Student: The target is an M67 family metallopeptidase from a Nitrospinota bacterium. Where does the minibinder sit?

Target sequence: MRFAPEHLAMMLRHALDEYPRECVGAVIGAEGDPDRHELIKLKNVQDEMLRADPGNFDRDSRTGYFVDPREVLNLANRARNEKKRIVAFYHSHPDHDCYFSEVDYAGAVMFGEPVYPGAVYVVISVFAGKARAAEVFAWDGKTFSFSEKLSIVDA

Starting binder: MSELKEKMKELAKELMEMEGSPKDVYDAFKSFLKKNGLPTDDTSPIQIFAFAVLLMKVIREVEEEQ

Predicted complex (target, then binder):
């Protein structure tokens, strides 16, 4: 399994708690050892950015997310110090299906290469406060494309 | 090349310690890109964010070579 069930449950809970706002977070750990991963919730400051700079930000937190660059730098530094790496990012799409948008791509690829080598992106679709789907997008050598659908059925 | 790498390392250290809002940090990134002749005219907020991560990666690669 790509993620431990408890980490997927944490992603889903985070998405539900932030609804109707997009949530965002990360997973750090060692490749191929999901039981040793750590889920890190990040703060979506999109609404703050829109208020402060409406000339450069045109979406609110219902349709976009933004993380303070300091938080990302600190996360990357922490992962390094613990001899780990960022293995995934996740975010939610309130009232929309799972897809990897051009905006998502712009944050994932720089100079034709993944910014976070080996990392995947989990997109969680939430409608009316209920999780509908969770899909993984992975680098295929050219772009980020659909890789797999995660099982979100609570038994 | 080498000079830009050193400037990127310094920026990352400054940003990690920078006081102020997320907007202040975003503006510092845009200012750095502009000063160094890097694209800013089509830069989305997400690309600025990606540059922050790229800067940290550059620092790690230099440290690991030592």

Tutor: On a largely hydrophobic surface of helices, loops and strands, with some charged residues. All structures and binding effects here are a model's plausible guesses, not measurements. Each variant is compared with the parent sequence, the best design so far.

Student: Does V25Y+Q47W+L54V leave the binder binding better or worse?

Tutor: Far worse, by prediction. Binder V25 lay against target P69 and R70, Q47 against target A106, and L54 against target F111. The variant cannot be placed reliably, so contacts cannot identify the cause.

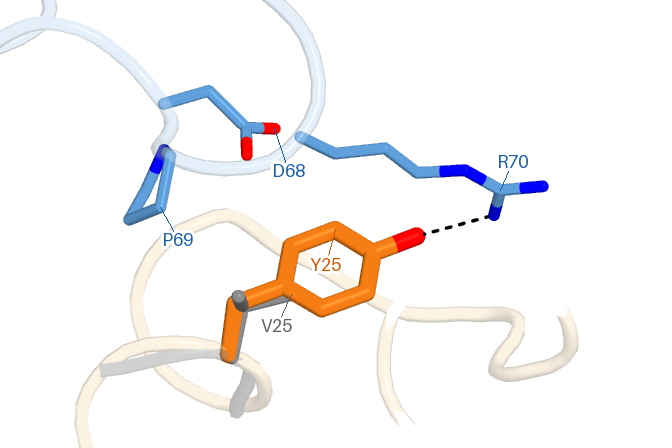
V25Y is shown with the old side chain gray, the new one orange, and target D68, P69 and R70 blue. Throughout, dashed lines are the polar contacts of just the one model drawn; a bond that most other predictions lack is treated as absent in the text.

Student: Does Y26F+I46A+F49Q leave binding intact?

Tutor: Yes, and predicted binding improves, making this the parent sequence. Binder F26 keeps target M49 and F57 and adds N56 and F66, while the smaller A46 retains only target A106. Binder Q49 trades target V72 for F66 and hydrogen-bonds to the V67 backbone, which phenylalanine's side chain cannot do. Both gains may help, but neither is isolated.

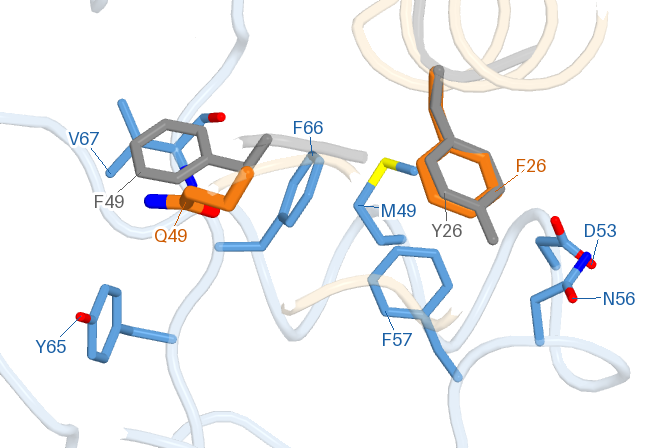
Y26F and F49Q appear with target M49, N56, F57, F66 and V67.

Student: What does A12S+K30Q+P45T do to affinity?

Tutor: It reduces predicted affinity. Binder residue 12 nearly loses target L73, and residue 45 keeps target F57 but loses F66. Position 30 still hydrogen-bonds to target N56, so thinner hydrophobic packing seems the likelier cause.

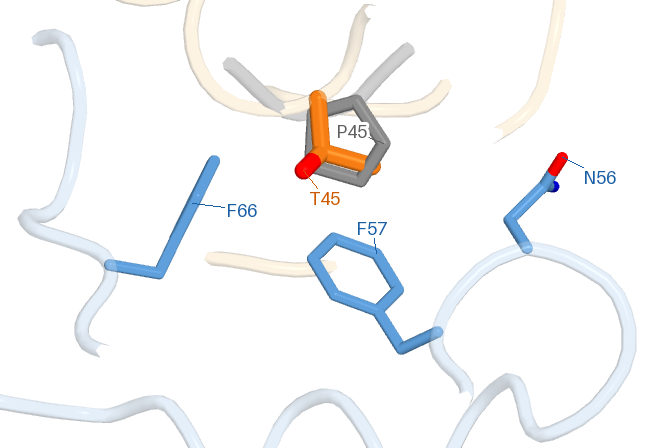
P45T appears with target N56, F57 and F66.

Student: Does K23R+Q49M+A50T+K57W weaken or strengthen the association?

Tutor: It weakens it greatly in the model. Binder R23 exchanges the salt bridge to target D53 for a bond to the target's A52 backbone, and binder M49 loses the bond to target V67. Apparently it is not enough that T50 bonds to the target's G107 backbone and W57 moves from target P117 to A76 and Y116.

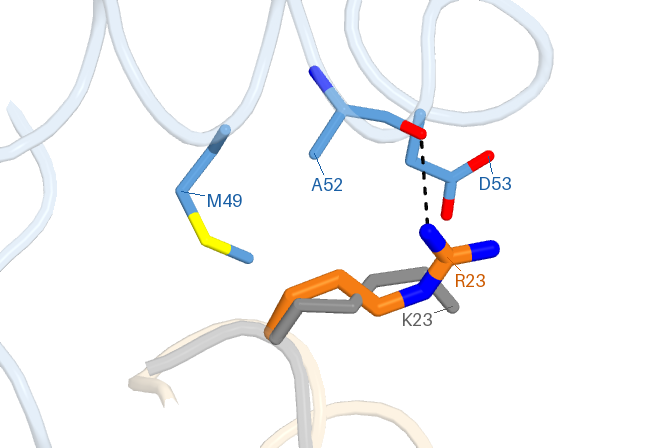
K23R appears with target M49, A52 and D53.

Student: Is binding better or worse with K23L+V25A+Q49F+M56A?

Tutor: Neither; predicted binding is about equal, so the parent sequence stays. The salt bridge to target D53 and the V67 bond go, and binder A56 vacates most of methionine's hydrophobic patch. Binder A25 keeps its partners, while F49 spreads across target Y65, V67, V72, F89 and G107, perhaps offsetting the losses.

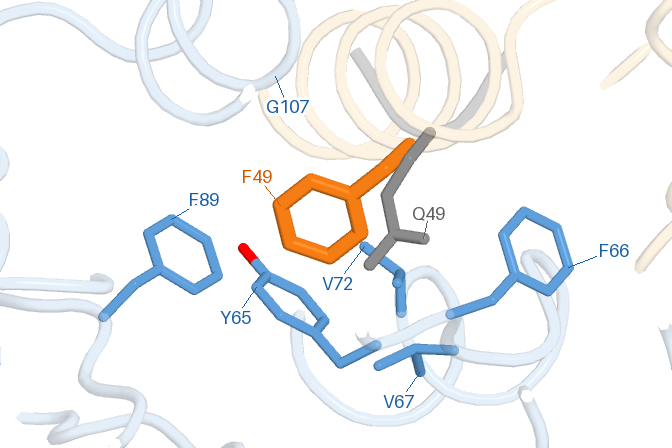
Q49F appears with target Y65, V67, V72, F89 and G107.

Student: Does binding survive F29Q?

Tutor: Yes, and it is predicted to improve, so this replacement is carried forward. Both side chains touch target P69, leaving the gain unexplained locally. Elsewhere, binder L33 and L38 reach target M110 and F111, suggesting that the binder settles differently.

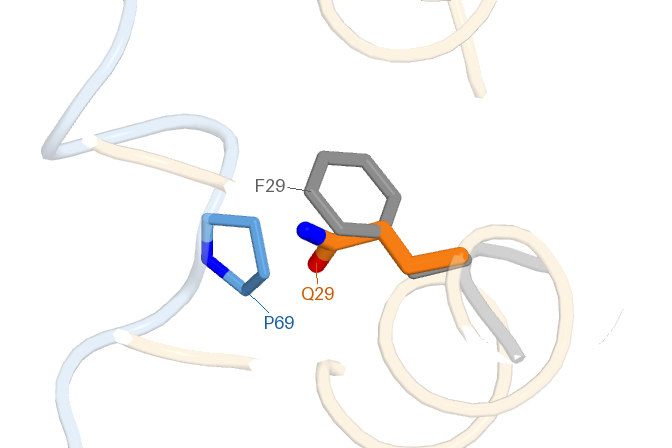
F29Q appears with target P69.

Student: How does F26S+Q47M+L54Q+R60K affect affinity?

Tutor: Computed affinity falls sharply. Binder S26 only grazes target M49, giving up the ring's contacts with N56, F57 and F66. Binder M47 and K60 lose hydrogen bonds to the target backbone, and polar Q54 leaves target V115 to lie against greasy M110 and F111. Any of these could contribute.

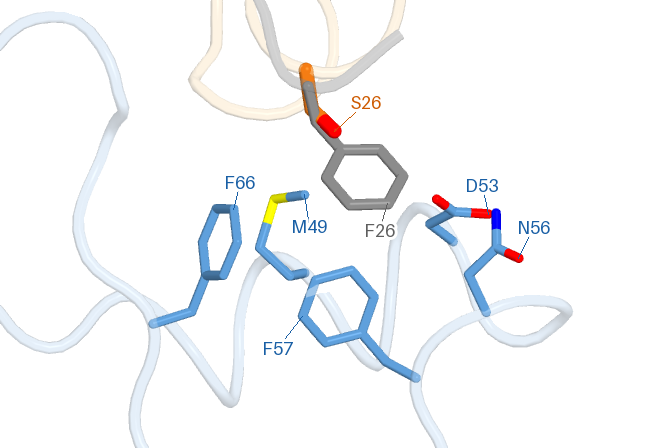
F26S appears with target M49, N56, F57 and F66.

Student: Does Q29L+P45S+Q49N+K57Y strengthen or weaken the association?

Tutor: It weakens the modelled association greatly. Binder L29 keeps target P69, S45 adds target F66, and Y57 only brushes target P117. The shorter N49 still bonds to target V67 but no longer packs against it. That may matter, as may binder L33 and L38 losing target M110 and F111.

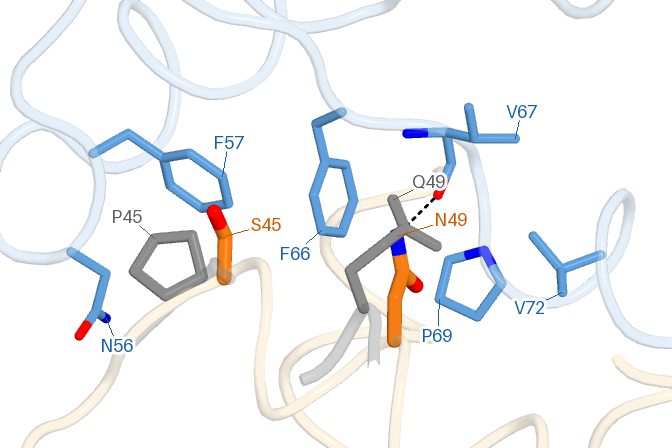
Q49N and P45S appear with target F57, F66 and V67.

Student: Does M16L+Q47A+L54K bind better or worse than the parent sequence?

Tutor: Far worse, the prediction says. Binder L16 keeps target L73, but A47 loses the bonds to the target's A106 and V109 backbone. Binder K54 leaves target F111 and V115 for M110; a charge probably suits this oily patch poorly.

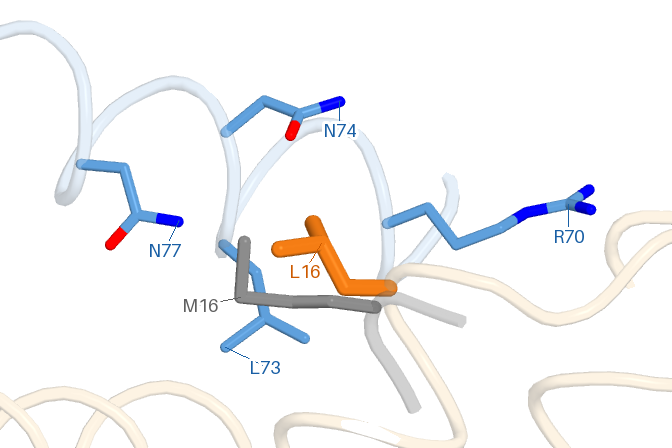
M16L appears with target R70, L73, N74 and N77.

Student: Does M16L+P22V+K57Y+E63K preserve binding?

Tutor: Yes, and expected binding improves, giving a new parent sequence. Binder L16 adds target N74, V22 adds target M49 and F66, and Y57 adds target Y116. Together, that packing may outweigh K63 losing the salt bridge to target R80. M16L and K57Y also appeared in poor variants, so a group's outcome need not apply to each member.

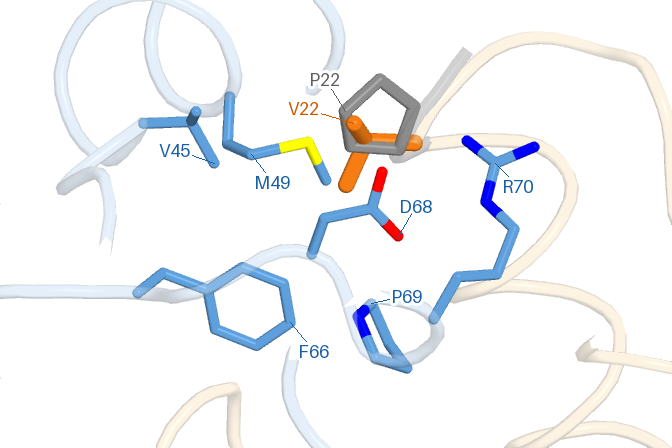
P22V appears with target M49, F66 and D68.

Student: What happens to affinity with L16T+L33I+Q49V?

Tutor: It is predicted to drop steeply. Binder T16 loses target N74, I33 loses target M110, and V49 loses target F66 and V67, hydrogen bond included. The binder also shifts, perhaps because these side chains, branched near the backbone, cannot reach the old partners.

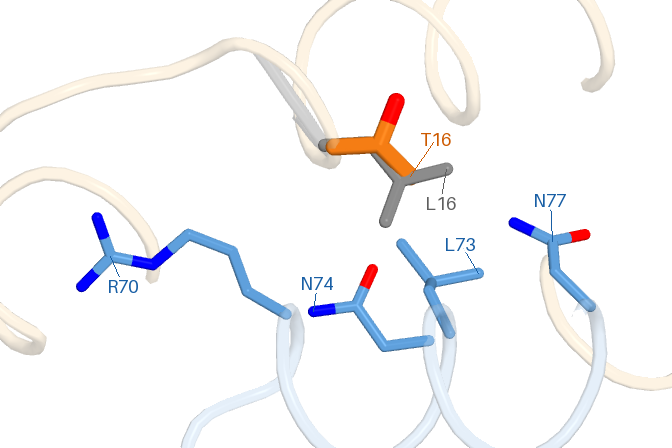
L16T appears with target L73 and N74.

Student: Does D27N+V53I+E64D weaken or strengthen the association?

Tutor: Neither, in the model, so it is not kept. Binder N27 removes a negative charge near target D53, but binder K23 loses its salt bridge there, possibly cancelling any benefit. Binder I53 retains target F89, V115 and Y116, and D64 picks up target N81.

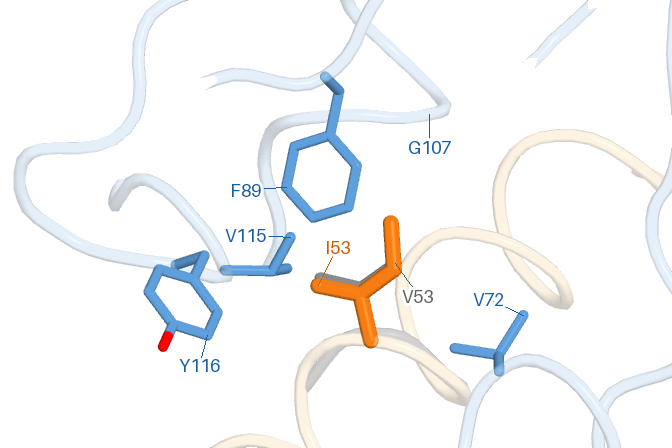
V53I appears with target F89, V115 and Y116.

Student: Tell me whether L16F+F51L+L55F binds better or worse.

Tutor: Far worse, as computed. Binder F16 keeps target L73 and N74, L51 adds target F111 to M110, and F55 loses a marginal touch on target L73. These changes hardly explain the drop, though binder L15 and L38 also lose target L73 and F111, suggesting a disturbed fit.

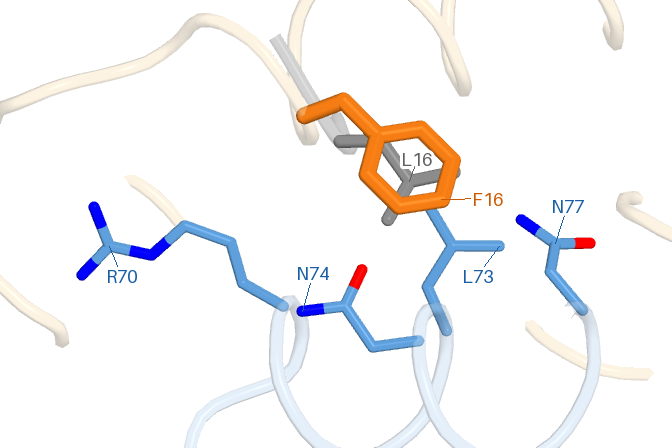
L16F appears with target L73 and N74.

Student: Does E64D alone leave binding intact?

Tutor: Yes, predicted binding is essentially untouched, and the parent sequence stays. Neither side chain holds a lasting target contact here.

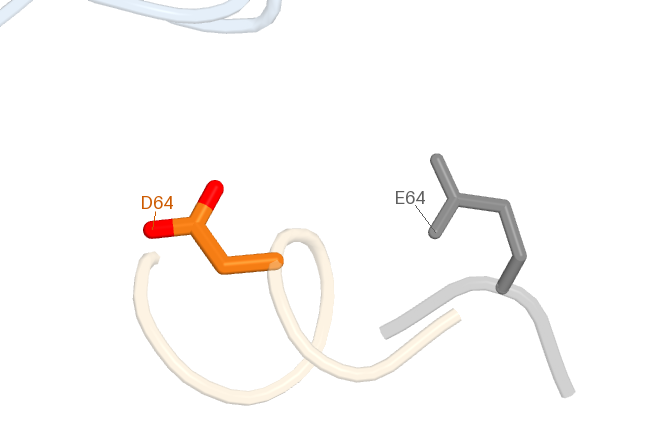
E64D is shown with the old binder overlaid on the new pose and no target residue near enough to draw.

Student: What does L15I+L16I+Q49P+L54K do to affinity?

Tutor: It greatly reduces expected affinity. Both isoleucines keep target L73, but binder P49 loses target V67, and K54 again abandons target F111 and V115. Proline may also distort the binder's third helix.

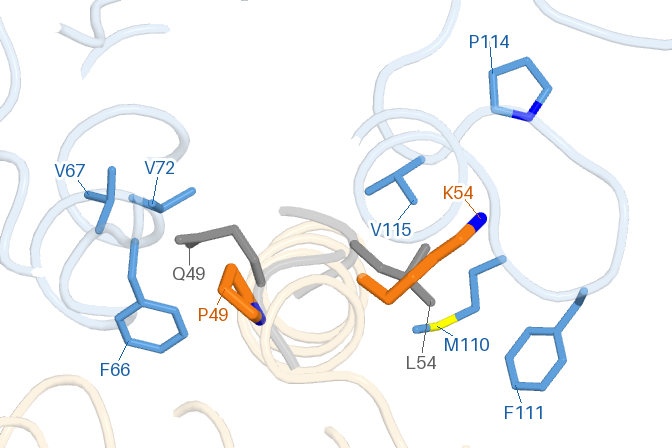
Q49P and L54K appear with target F66, V67, M110, F111 and V115.

Student: Does A50G strengthen or weaken the association?

Tutor: Neither, by prediction, so it is not adopted. Without its methyl group, binder residue 50 only skims target G107. Binder Q47 also loses its bonds to the target backbone, suggesting that those are dispensable.

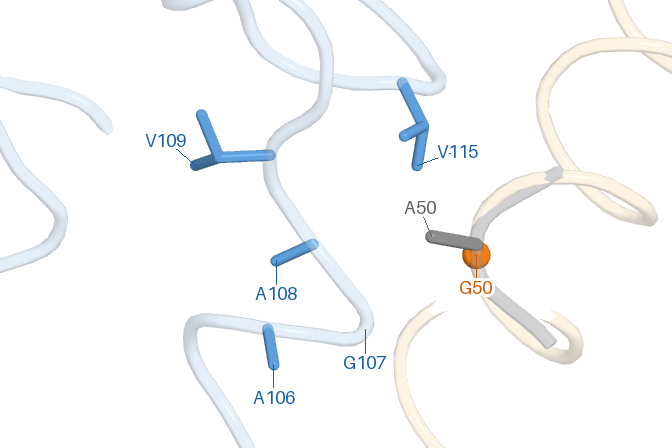
A50G appears with target A106, G107, V109 and V115.

Student: Which design is best overall?

Tutor: The one carrying M16L+P22V+Y26F+F29Q+I46A+F49Q+K57Y+E63K. It is predicted to bind far better than the start, with a confidently modelled interface.

Final binder: MSELKEKMKELAKELLEMEGSVKDVFDAQKSFLKKNGLPTDDTSPAQIQAFAVLLMYVIREVKEEQ

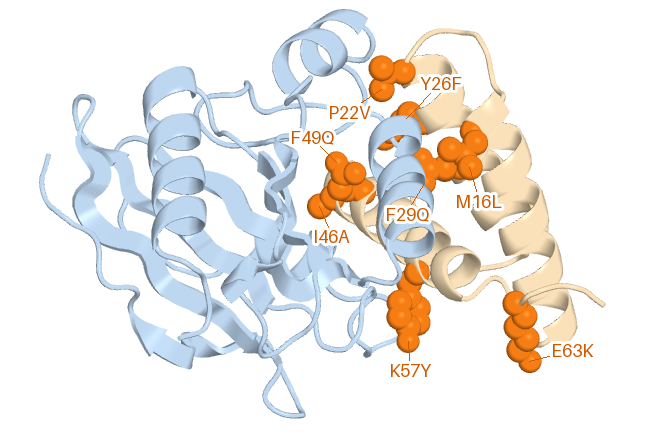
The final complex shows the target pale blue, the binder pale orange, and side chains differing from the start as orange spheres.

Student: What does this target want from a binder?

Tutor: The predictions favor broad hydrophobic packing with a few polar contacts. Binder leucines 15 and 16 cover target L73, while valine 22 and an aromatic ring at 26 meet the target's M49, F57 and F66 patch. In the binder's third helix, V53, L54, M56 and Y57 cover the surface around target F89, F111, V115 and Y116.

At binder position 49, they favor glutamine reaching the target's V67 backbone, with phenylalanine a possible alternative. Glutamine at binder 29 is the only improvement shown on its own. Binder positions 50 and 64 tolerate small changes.

They argue against serine at binder 26, against methionine, asparagine, valine or proline at 49, and against smaller, polar or charged replacements for L54. Those replacements all came in groups, so each warning remains an inference.